A protein surface that mixes arginines with exposed aromatic and aliphatic side chains poses a double problem: a partner must cover the greasy groups without stranding the charges beside them. Such a site is found on 7,8-dihydroneopterin aldolase from Acidihalobacter, and the binder here is a nanobody.

Target sequence: MDTVFIRGLRVETRIGVYSWERRIRQILRVDVELASDNARAATSEDIADTVNYAEVADRLHALGVAQDWTLVESYAERAAATILDEFDTPWVRIAVTKEVRLPQRTEVGVVIERGRHPGASA

Starting nanobody: QVQLVESGGGLVQAGGSLRLSCAASGSISNIILTGWYRQAPGKQRELVAAIFSDGDTDYADSVKGRFTISRDNAKNTVYLQMNSLKPGDTAVYYCNLIKLEGGDYPDYWGQGTQVTVSS

Predicted complex (target, then binder):
């Protein structure tokens, strides 16, 4: 099964295990990959036959501002569930990256997959 | 340990300007950010502006475009330039400093400086 992707989505939120982190606005980088029947969409040229990535992006933006978050894992789980529940796709992979400001700048994050893997033959 | 001393508060007419200073002393290595918070009577303390060790800044929407946070590393002092002041800016302003210390992020606070904006 083919996939469509969103790379480098910027999600504004308040996130972190420390209370000071949740007092400031932060940007998560979110990368999403979803199962899609690209051959069907290419034949019909109908947006109804593909995943609407603009609506996925809008929904993930909304999720980020809807509440304070403690863990990137929690955001990622909710995002994956939202995509599977609200969009017609059997599988999603989400990477959520947070930039940490220590003496040395670094990135931390998670990658999760939920649903039926797209490499399976159907 | 870190001590923070705020100064520069006072009484000012609406439309006027003030500059607050927050001088840090003591064990001031590994600073992550310094911020200004304010608390009006009967309200919760709220973030006004923050400056990170790398120079990035964050502002509350209510002050964006009117307030500017800046830092003088040689003096270990952070400033809040407050322009176009409104009566709604009346509050006690607190300096806050976050640093990495022993694998943790202790919170340091000043005692506050009063800003009063008359109409």
């Amino acid at each position: 099964m083919d996939t469509v992707f969103i790379r480098g989505l910027r999600v504004e939120t308040r996130i972190g295990v420390y209370s000071w982190e949740r007092r400031i606005r932060q940007i998560l980088r979110v990368d999403v990959e979803l199962a899609s029947d690209n051959a069907r969409a290419a034949t019909s040229e109908d947006i109804a036959d593909t995943v609407n990535y603009a609506e996925v992006a809008d929904r993930l933006h909304a999720l980020g501002v809807a509440q304070d978050w403690t863990l990137v894992e929690s955001y990622a789980e909710r995002a994956a569930a939202t995509i599977l529940d609200e969009f017609d796709t059997p599988w999603v992979r989400i990477a959520v990256t947070k930039e940490v400001r220590l003496p040395q700048r670094t990135e931390v994050g998670v990658v999760i997959e939920r649903g039926r893997h797209p490499g399976a033959s159907a | 340990q870190v001590q923070l001393v705020e100064s520069g508060g006072g009484l000012v007419q609406a439309g006027g300007s003030l500059r607050l200073s927050c001088a840090a002393s003591g064990s001031i290595s590994n600073i992550i950010l310094t911020g200004w918070y304010r608390q009006a009577p009967g309200k919760q303390r709220e973030l006004v502006a923050a400056i990170f060790s790398d120079g990035d800044t964050d502002y509350a929407d209510s002050v964006k475009g009117r307030f500017t946070i800046s830092r003088d590393n040689a003096k270990n002092t952070v400033y809040l330039q407050m322009n176009s002041l409104k009566p709604g800016d009346t509050a006690v302003y607190y300096c806050n400093l976050i640093k990495l210390e022993g694998g943790d992020y202790p919170d340091y606070w000043g005692q506050g400086t009063q800003v009063t904006v008359s109409s």

All structures and changes in binding come from a computer model judging predicted interfaces, with nothing measured. Numbering is sequential along each chain, rather than by an antibody scheme.

The target presents Ser19, Trp20 and Arg23 on a helix, Arg101 and Arg105 on strands, and Tyr18, Ile24, Arg25, Leu102 and Pro103 in loops. Each mutant carries substitutions in the nanobody and is compared with the incumbent, the best design so far.

Mutant 1 changes phenylalanine 52 to tyrosine in CDR2, and leucine 100 to arginine and tyrosine 105 to phenylalanine in CDR3. It is expected to be a stronger binder and becomes the incumbent. Both rings keep their packing partners. Arg100 gives up leucine's contact with target Pro103 for a hydrogen bond to the backbone of target Leu102, while binder Gly103 gains a backbone hydrogen bond to target Tyr18. These polar anchors may explain the gain.

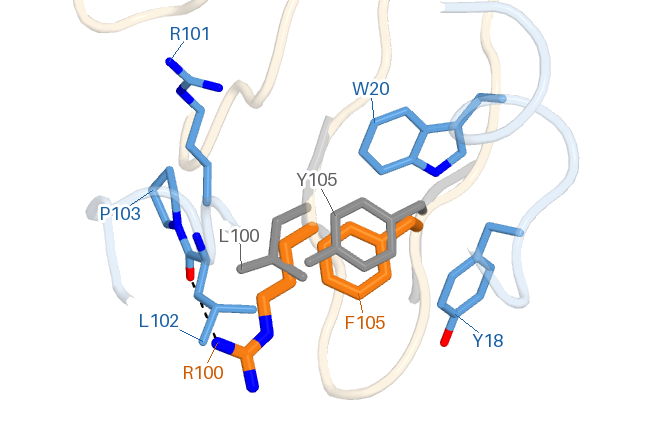
Tyrosine 105 to phenylalanine and leucine 100 to arginine near target Tyr18, Trp20 and Leu102, with old side chains gray, new ones orange and target residues blue. Throughout, dashed lines are the polar contacts of just the one model drawn; the text follows the consensus of the predictions, so the two can differ.

Mutant 2, with tyrosine 52 to valine, isoleucine 98 to phenylalanine and phenylalanine 105 to tyrosine, is expected to bind more weakly. Phe98 in CDR3 spreads over more of the target's helix, but Val52 hardly reaches target Ile24 and Arg101, Tyr105 leaves target Leu102, and the Arg100 hydrogen bond disappears. The new packing apparently cannot repay these losses.

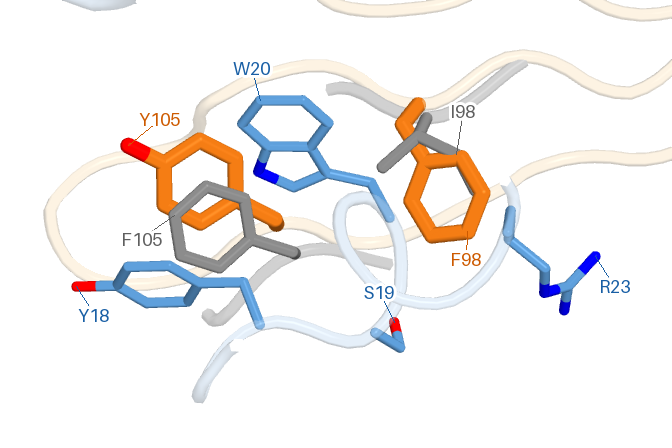
Phenylalanine 105 to tyrosine and isoleucine 98 to phenylalanine by target Tyr18, Ser19, Trp20 and Arg23, with the old binder overlaid on the new pose.

Changing aspartate 58 to glutamate and aspartate 107 to leucine gives mutant 3, expected to be a much weaker binder. No reliable pose emerges. The aspartates had formed salt bridges with target Arg25 and Arg23, respectively. Glutamate keeps the charge and leucine removes it, making position 107 the likelier culprit.

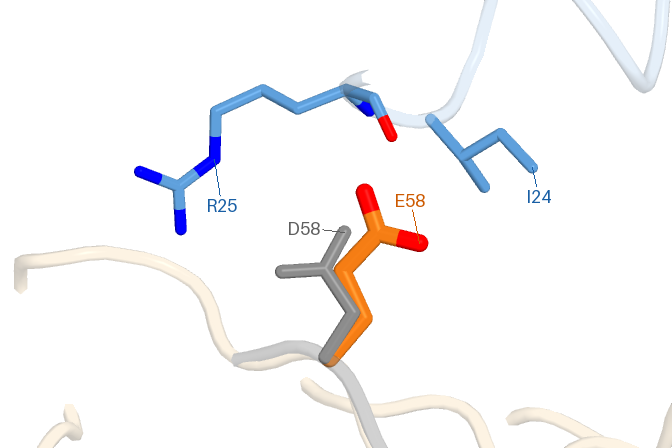
Aspartate 58 to glutamate near target Ile24 and Arg25, superimposed on the incumbent's pose.

Mutant 4 combines tyrosine 52 to phenylalanine, arginine 100 to glutamate and phenylalanine 105 to tyrosine. Far weaker binding is expected, and the model cannot place it confidently. It differs from the starting nanobody only at position 100, which implicates the glutamate. A carboxylate cannot donate a hydrogen bond to the target's Leu102 backbone as arginine can, and is less suited to packing than leucine.

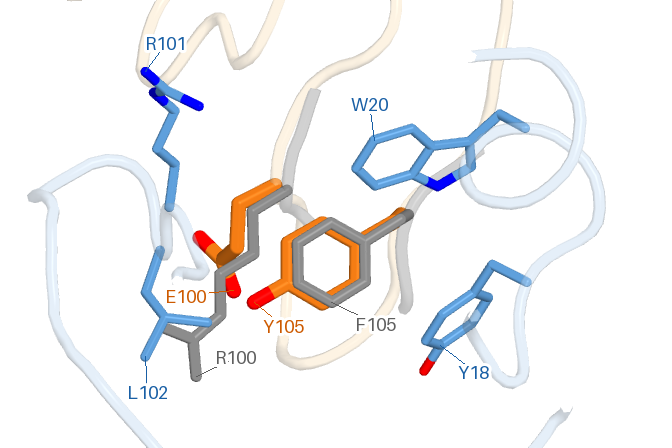
Phenylalanine 105 to tyrosine and arginine 100 to glutamate in the incumbent's pose, beside target Tyr18, Trp20, Arg101 and Leu102.

With tyrosine 52 to phenylalanine and aspartate 104 to tyrosine, mutant 5 is expected to be a far weaker binder. Phe52 retains its partners, while Tyr104 in CDR3 loses the aspartate's faint contact with target Tyr18. Elsewhere, binder Asp54 and Ile32 let go of target Arg101, and the Arg100 hydrogen bond breaks, suggesting that the loops shift.

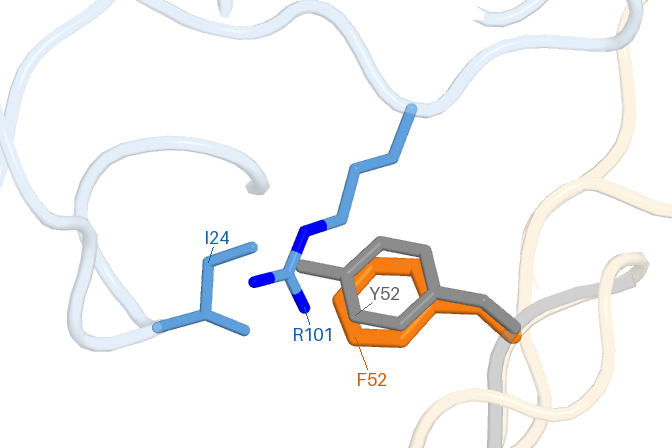
Tyrosine 52 to phenylalanine beside target Ile24 and Arg101.

Mutant 6 takes leucine 33 to valine in CDR1 and aspartate 104 to glycine, and is expected to be a weaker binder. Val33 still rests on target Trp20, and position 104 still only grazes target Tyr18, so the contacts do not explain the decline.

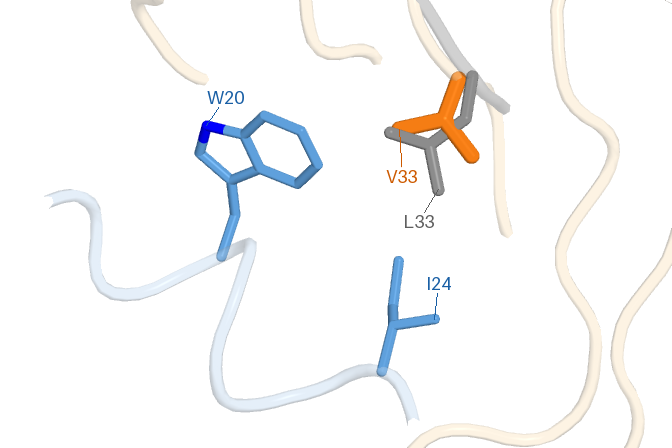
Leucine 33 to valine near target Trp20 and Ile24.

Aspartate 58 to valine and isoleucine 98 to valine make mutant 7, which is expected to be a stronger binder and takes over as incumbent. Position 58 in CDR2 exchanges its salt bridge with target Arg25 for packing against target Ile24, while Val98 stays on target Trp20. An exposed salt bridge competes with water, so the nonpolar contact may be worth more, although either valine could contribute.

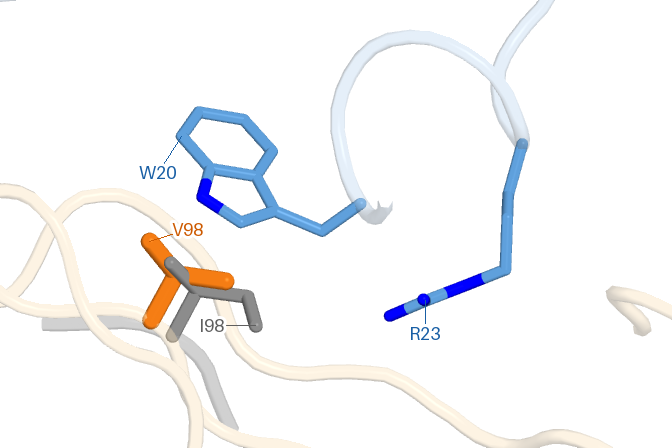
Isoleucine 98 to valine next to target Trp20 and Arg23.

Mutant 8 changes tyrosine 52 to asparagine and glycine 103 to alanine. It is expected to bind far more weakly and has no dependable pose. Asparagine lacks the broad face that tyrosine lays against target Arg101, and alanine may restrict the CDR3 backbone near target Tyr18.

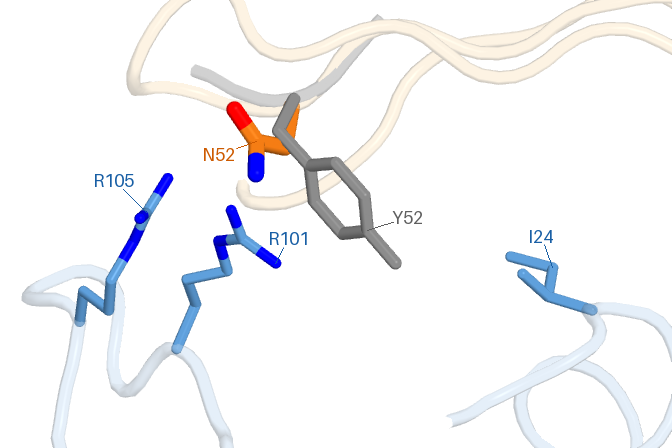
Tyrosine 52 to asparagine, overlaid on the incumbent's pose with target Ile24, Arg101 and Arg105.

In mutant 9, isoleucine 31 to leucine accompanies aspartate 107 to glutamate. A stronger binder is expected, and both substitutions carry forward. Glu107 keeps the salt bridge to target Arg23 and the packing on Trp20, and its longer side chain adds a hydrogen bond to target Ser19. Leu31 only brushes target Pro103, as isoleucine did, but its CDR1 neighbours Asn30 and Ile32 gain packing. Binder Trp109 loses contact with target Arg23.

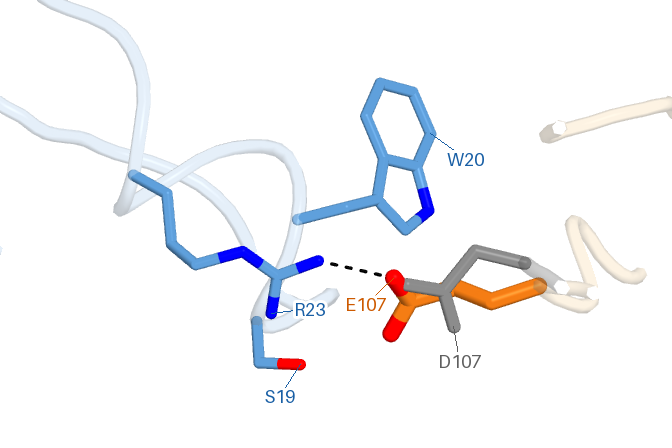
Aspartate 107 to glutamate among target Ser19, Trp20 and Arg23.

Mutant 10, tyrosine 52 to glycine with glutamate 107 to proline, is expected to be a much weaker binder. Its placement is uncertain, plausibly because it removes both the ring against target Arg101 and the carboxylate serving target Ser19 and Arg23.

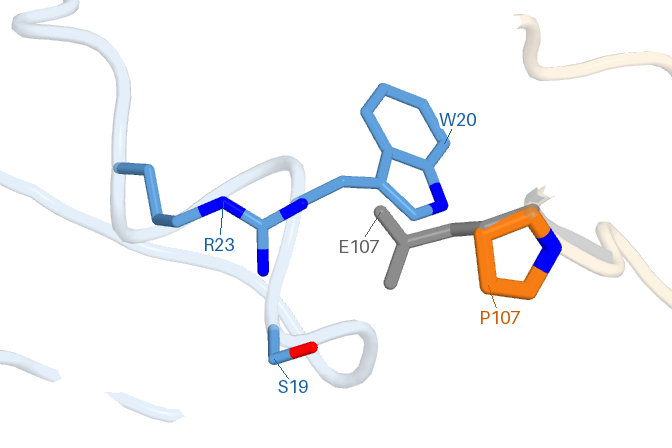
Glutamate 107 to proline, set in the incumbent's pose by target Ser19, Trp20 and Arg23.

Leucine 31 to phenylalanine, aspartate 54 to leucine and glutamate 107 to arginine give mutant 11, for which far weaker binding is expected. No convincing complex forms. Leu54 cannot keep the salt bridges to target Arg101 and Arg105, and Arg107 would probably repel target Arg23. The effect of Phe31 cannot be separated.

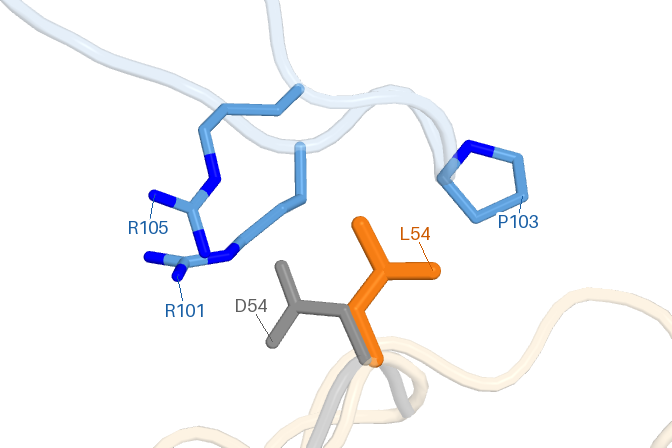
Aspartate 54 to leucine near target Arg101, Pro103 and Arg105, superimposed on the incumbent's pose.

Mutant 12 changes asparagine 30 to lysine and glycine 103 to histidine and is expected to bind about as well as the incumbent, which stays. Lys30 still packs on target Pro103, and His103 preserves the backbone hydrogen bond to target Tyr18. Glycine therefore seems dispensable here, which points toward Asn52 as the trouble in mutant 8.

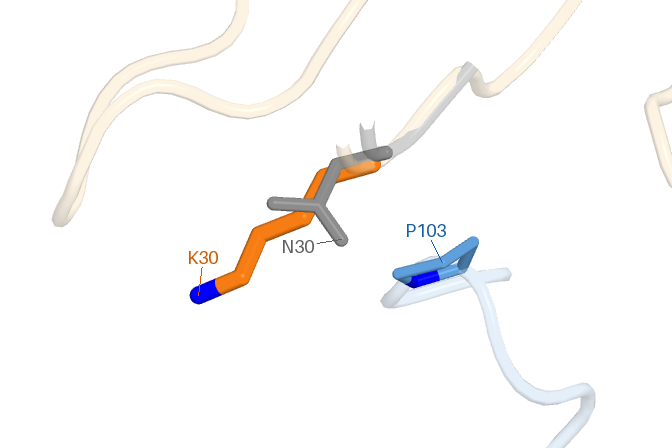
Asparagine 30 to lysine beside target Pro103.

With tyrosine 52 to leucine and glutamate 107 to aspartate, mutant 13 is expected to be a far weaker binder and lacks a trustworthy pose. Aspartate paired with target Arg23 in earlier incumbents, so losing the ring against target Arg101 is the more likely cause, perhaps compounded by the shorter acid.

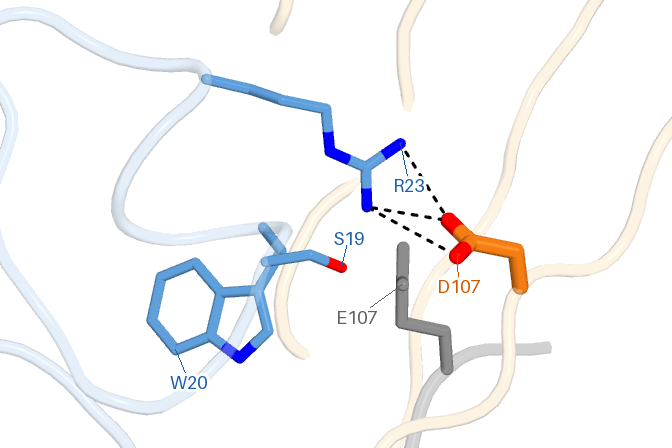
Glutamate 107 to aspartate with target Ser19, Trp20 and Arg23.

Mutant 14 takes aspartate 54 to serine and arginine 100 to serine. Binding is expected to be much weaker. Ser54 loses the salt bridges to target Arg101 and Arg105, and Ser100 no longer reaches the target's Leu102 backbone. Neighbouring contacts also fall away, suggesting that small neutral side chains leave this region poorly anchored.

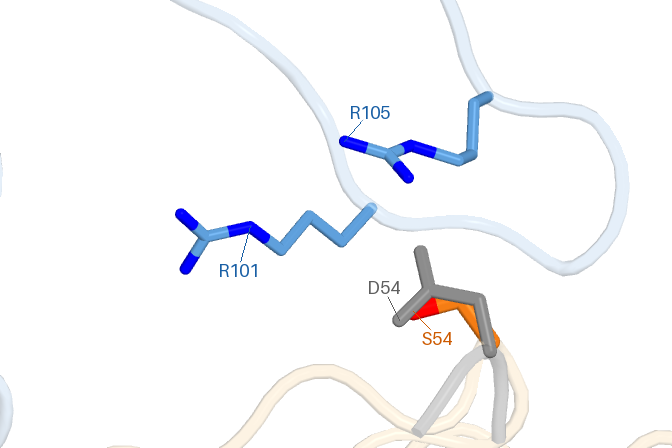
Aspartate 54 to serine facing target Arg101 and Arg105.

Valine 98 to isoleucine and arginine 100 to tyrosine produce mutant 15, expected to be a weaker binder. Tyr100 packs on target Leu102 and Pro103 but forfeits the backbone hydrogen bond. Ile98 still meets target Trp20, yet binder Ile32, Phe105 and Glu107 each lose an interaction with that residue, perhaps through crowding.

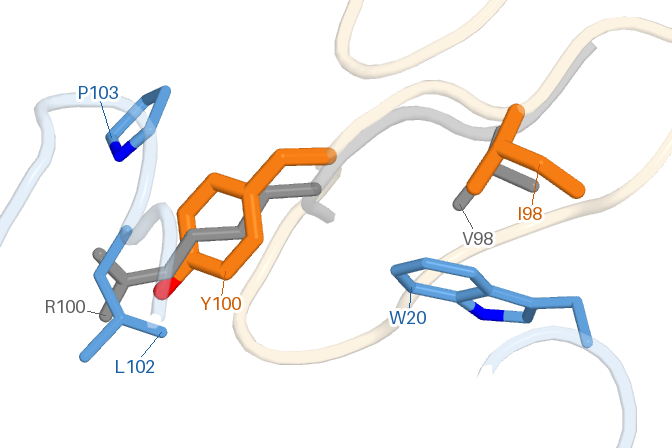
Arginine 100 to tyrosine and valine 98 to isoleucine near target Trp20, Leu102 and Pro103.

Mutant 16 pairs leucine 33 to proline with glutamate 107 to aspartate and is expected to be a much weaker binder. Asp107 holds target Arg23 but loses Ser19 and Trp20. Pro33 keeps target Trp20 and adds Ile24, while binder Asn30 and Ile32 withdraw from the target's Arg101 to Pro103 stretch, possibly because proline distorts CDR1.

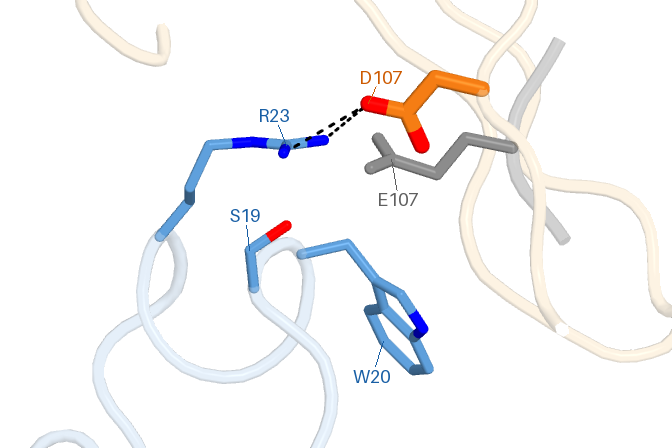
Glutamate 107 to aspartate alongside target Ser19, Trp20 and Arg23.

The best design overall is mutant 9, expected to be a far stronger binder than the starting nanobody, with a confidently modelled interface. It carries Leu31, Tyr52, Val58, Val98, Arg100, Phe105 and Glu107.

Final nanobody: QVQLVESGGGLVQAGGSLRLSCAASGSISNLILTGWYRQAPGKQRELVAAIYSDGDTVYADSVKGRFTISRDNAKNTVYLQMNSLKPGDTAVYYCNLVKREGGDFPEYWGQGTQVTVSS

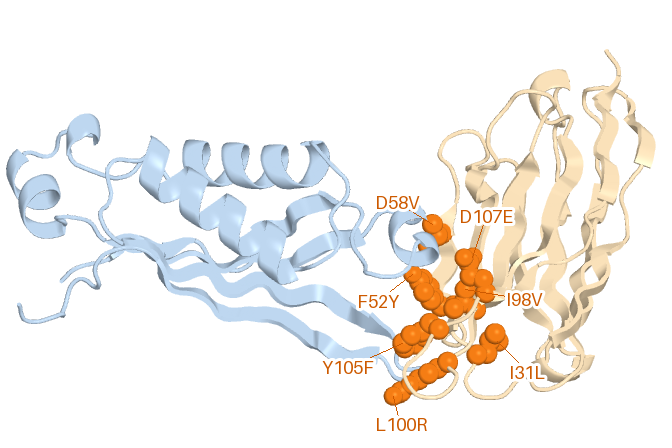
The final complex, with the target pale blue, the binder pale orange and side chains that differ from the start as orange spheres.

For this target, the predictions favor a nonpolar core bordered by acids. The target's Trp20 is covered by binder Ile32, Leu33, Val98 and Phe105, and its Ile24 by Val58. Target Arg101 and Arg105 call for carboxylates at binder positions 54 and 56, with an aromatic ring, preferably tyrosine, at 52 against Arg101. Target Arg23 is met by framework Tyr37 and an acid at 107, where glutamate also reaches Ser19, and target Arg25 pairs with framework Asp61. Arginine at binder position 100 supplies a hydrogen bond to the target's backbone, while positions 30 and 103 appear tolerant.

The predictions disfavor combinations that remove the ring at 52, neutralize or reverse the acids at 54 and 107, replace Arg100, or put proline at 33. Because the substitutions come in groups, these preferences for individual positions remain inferences.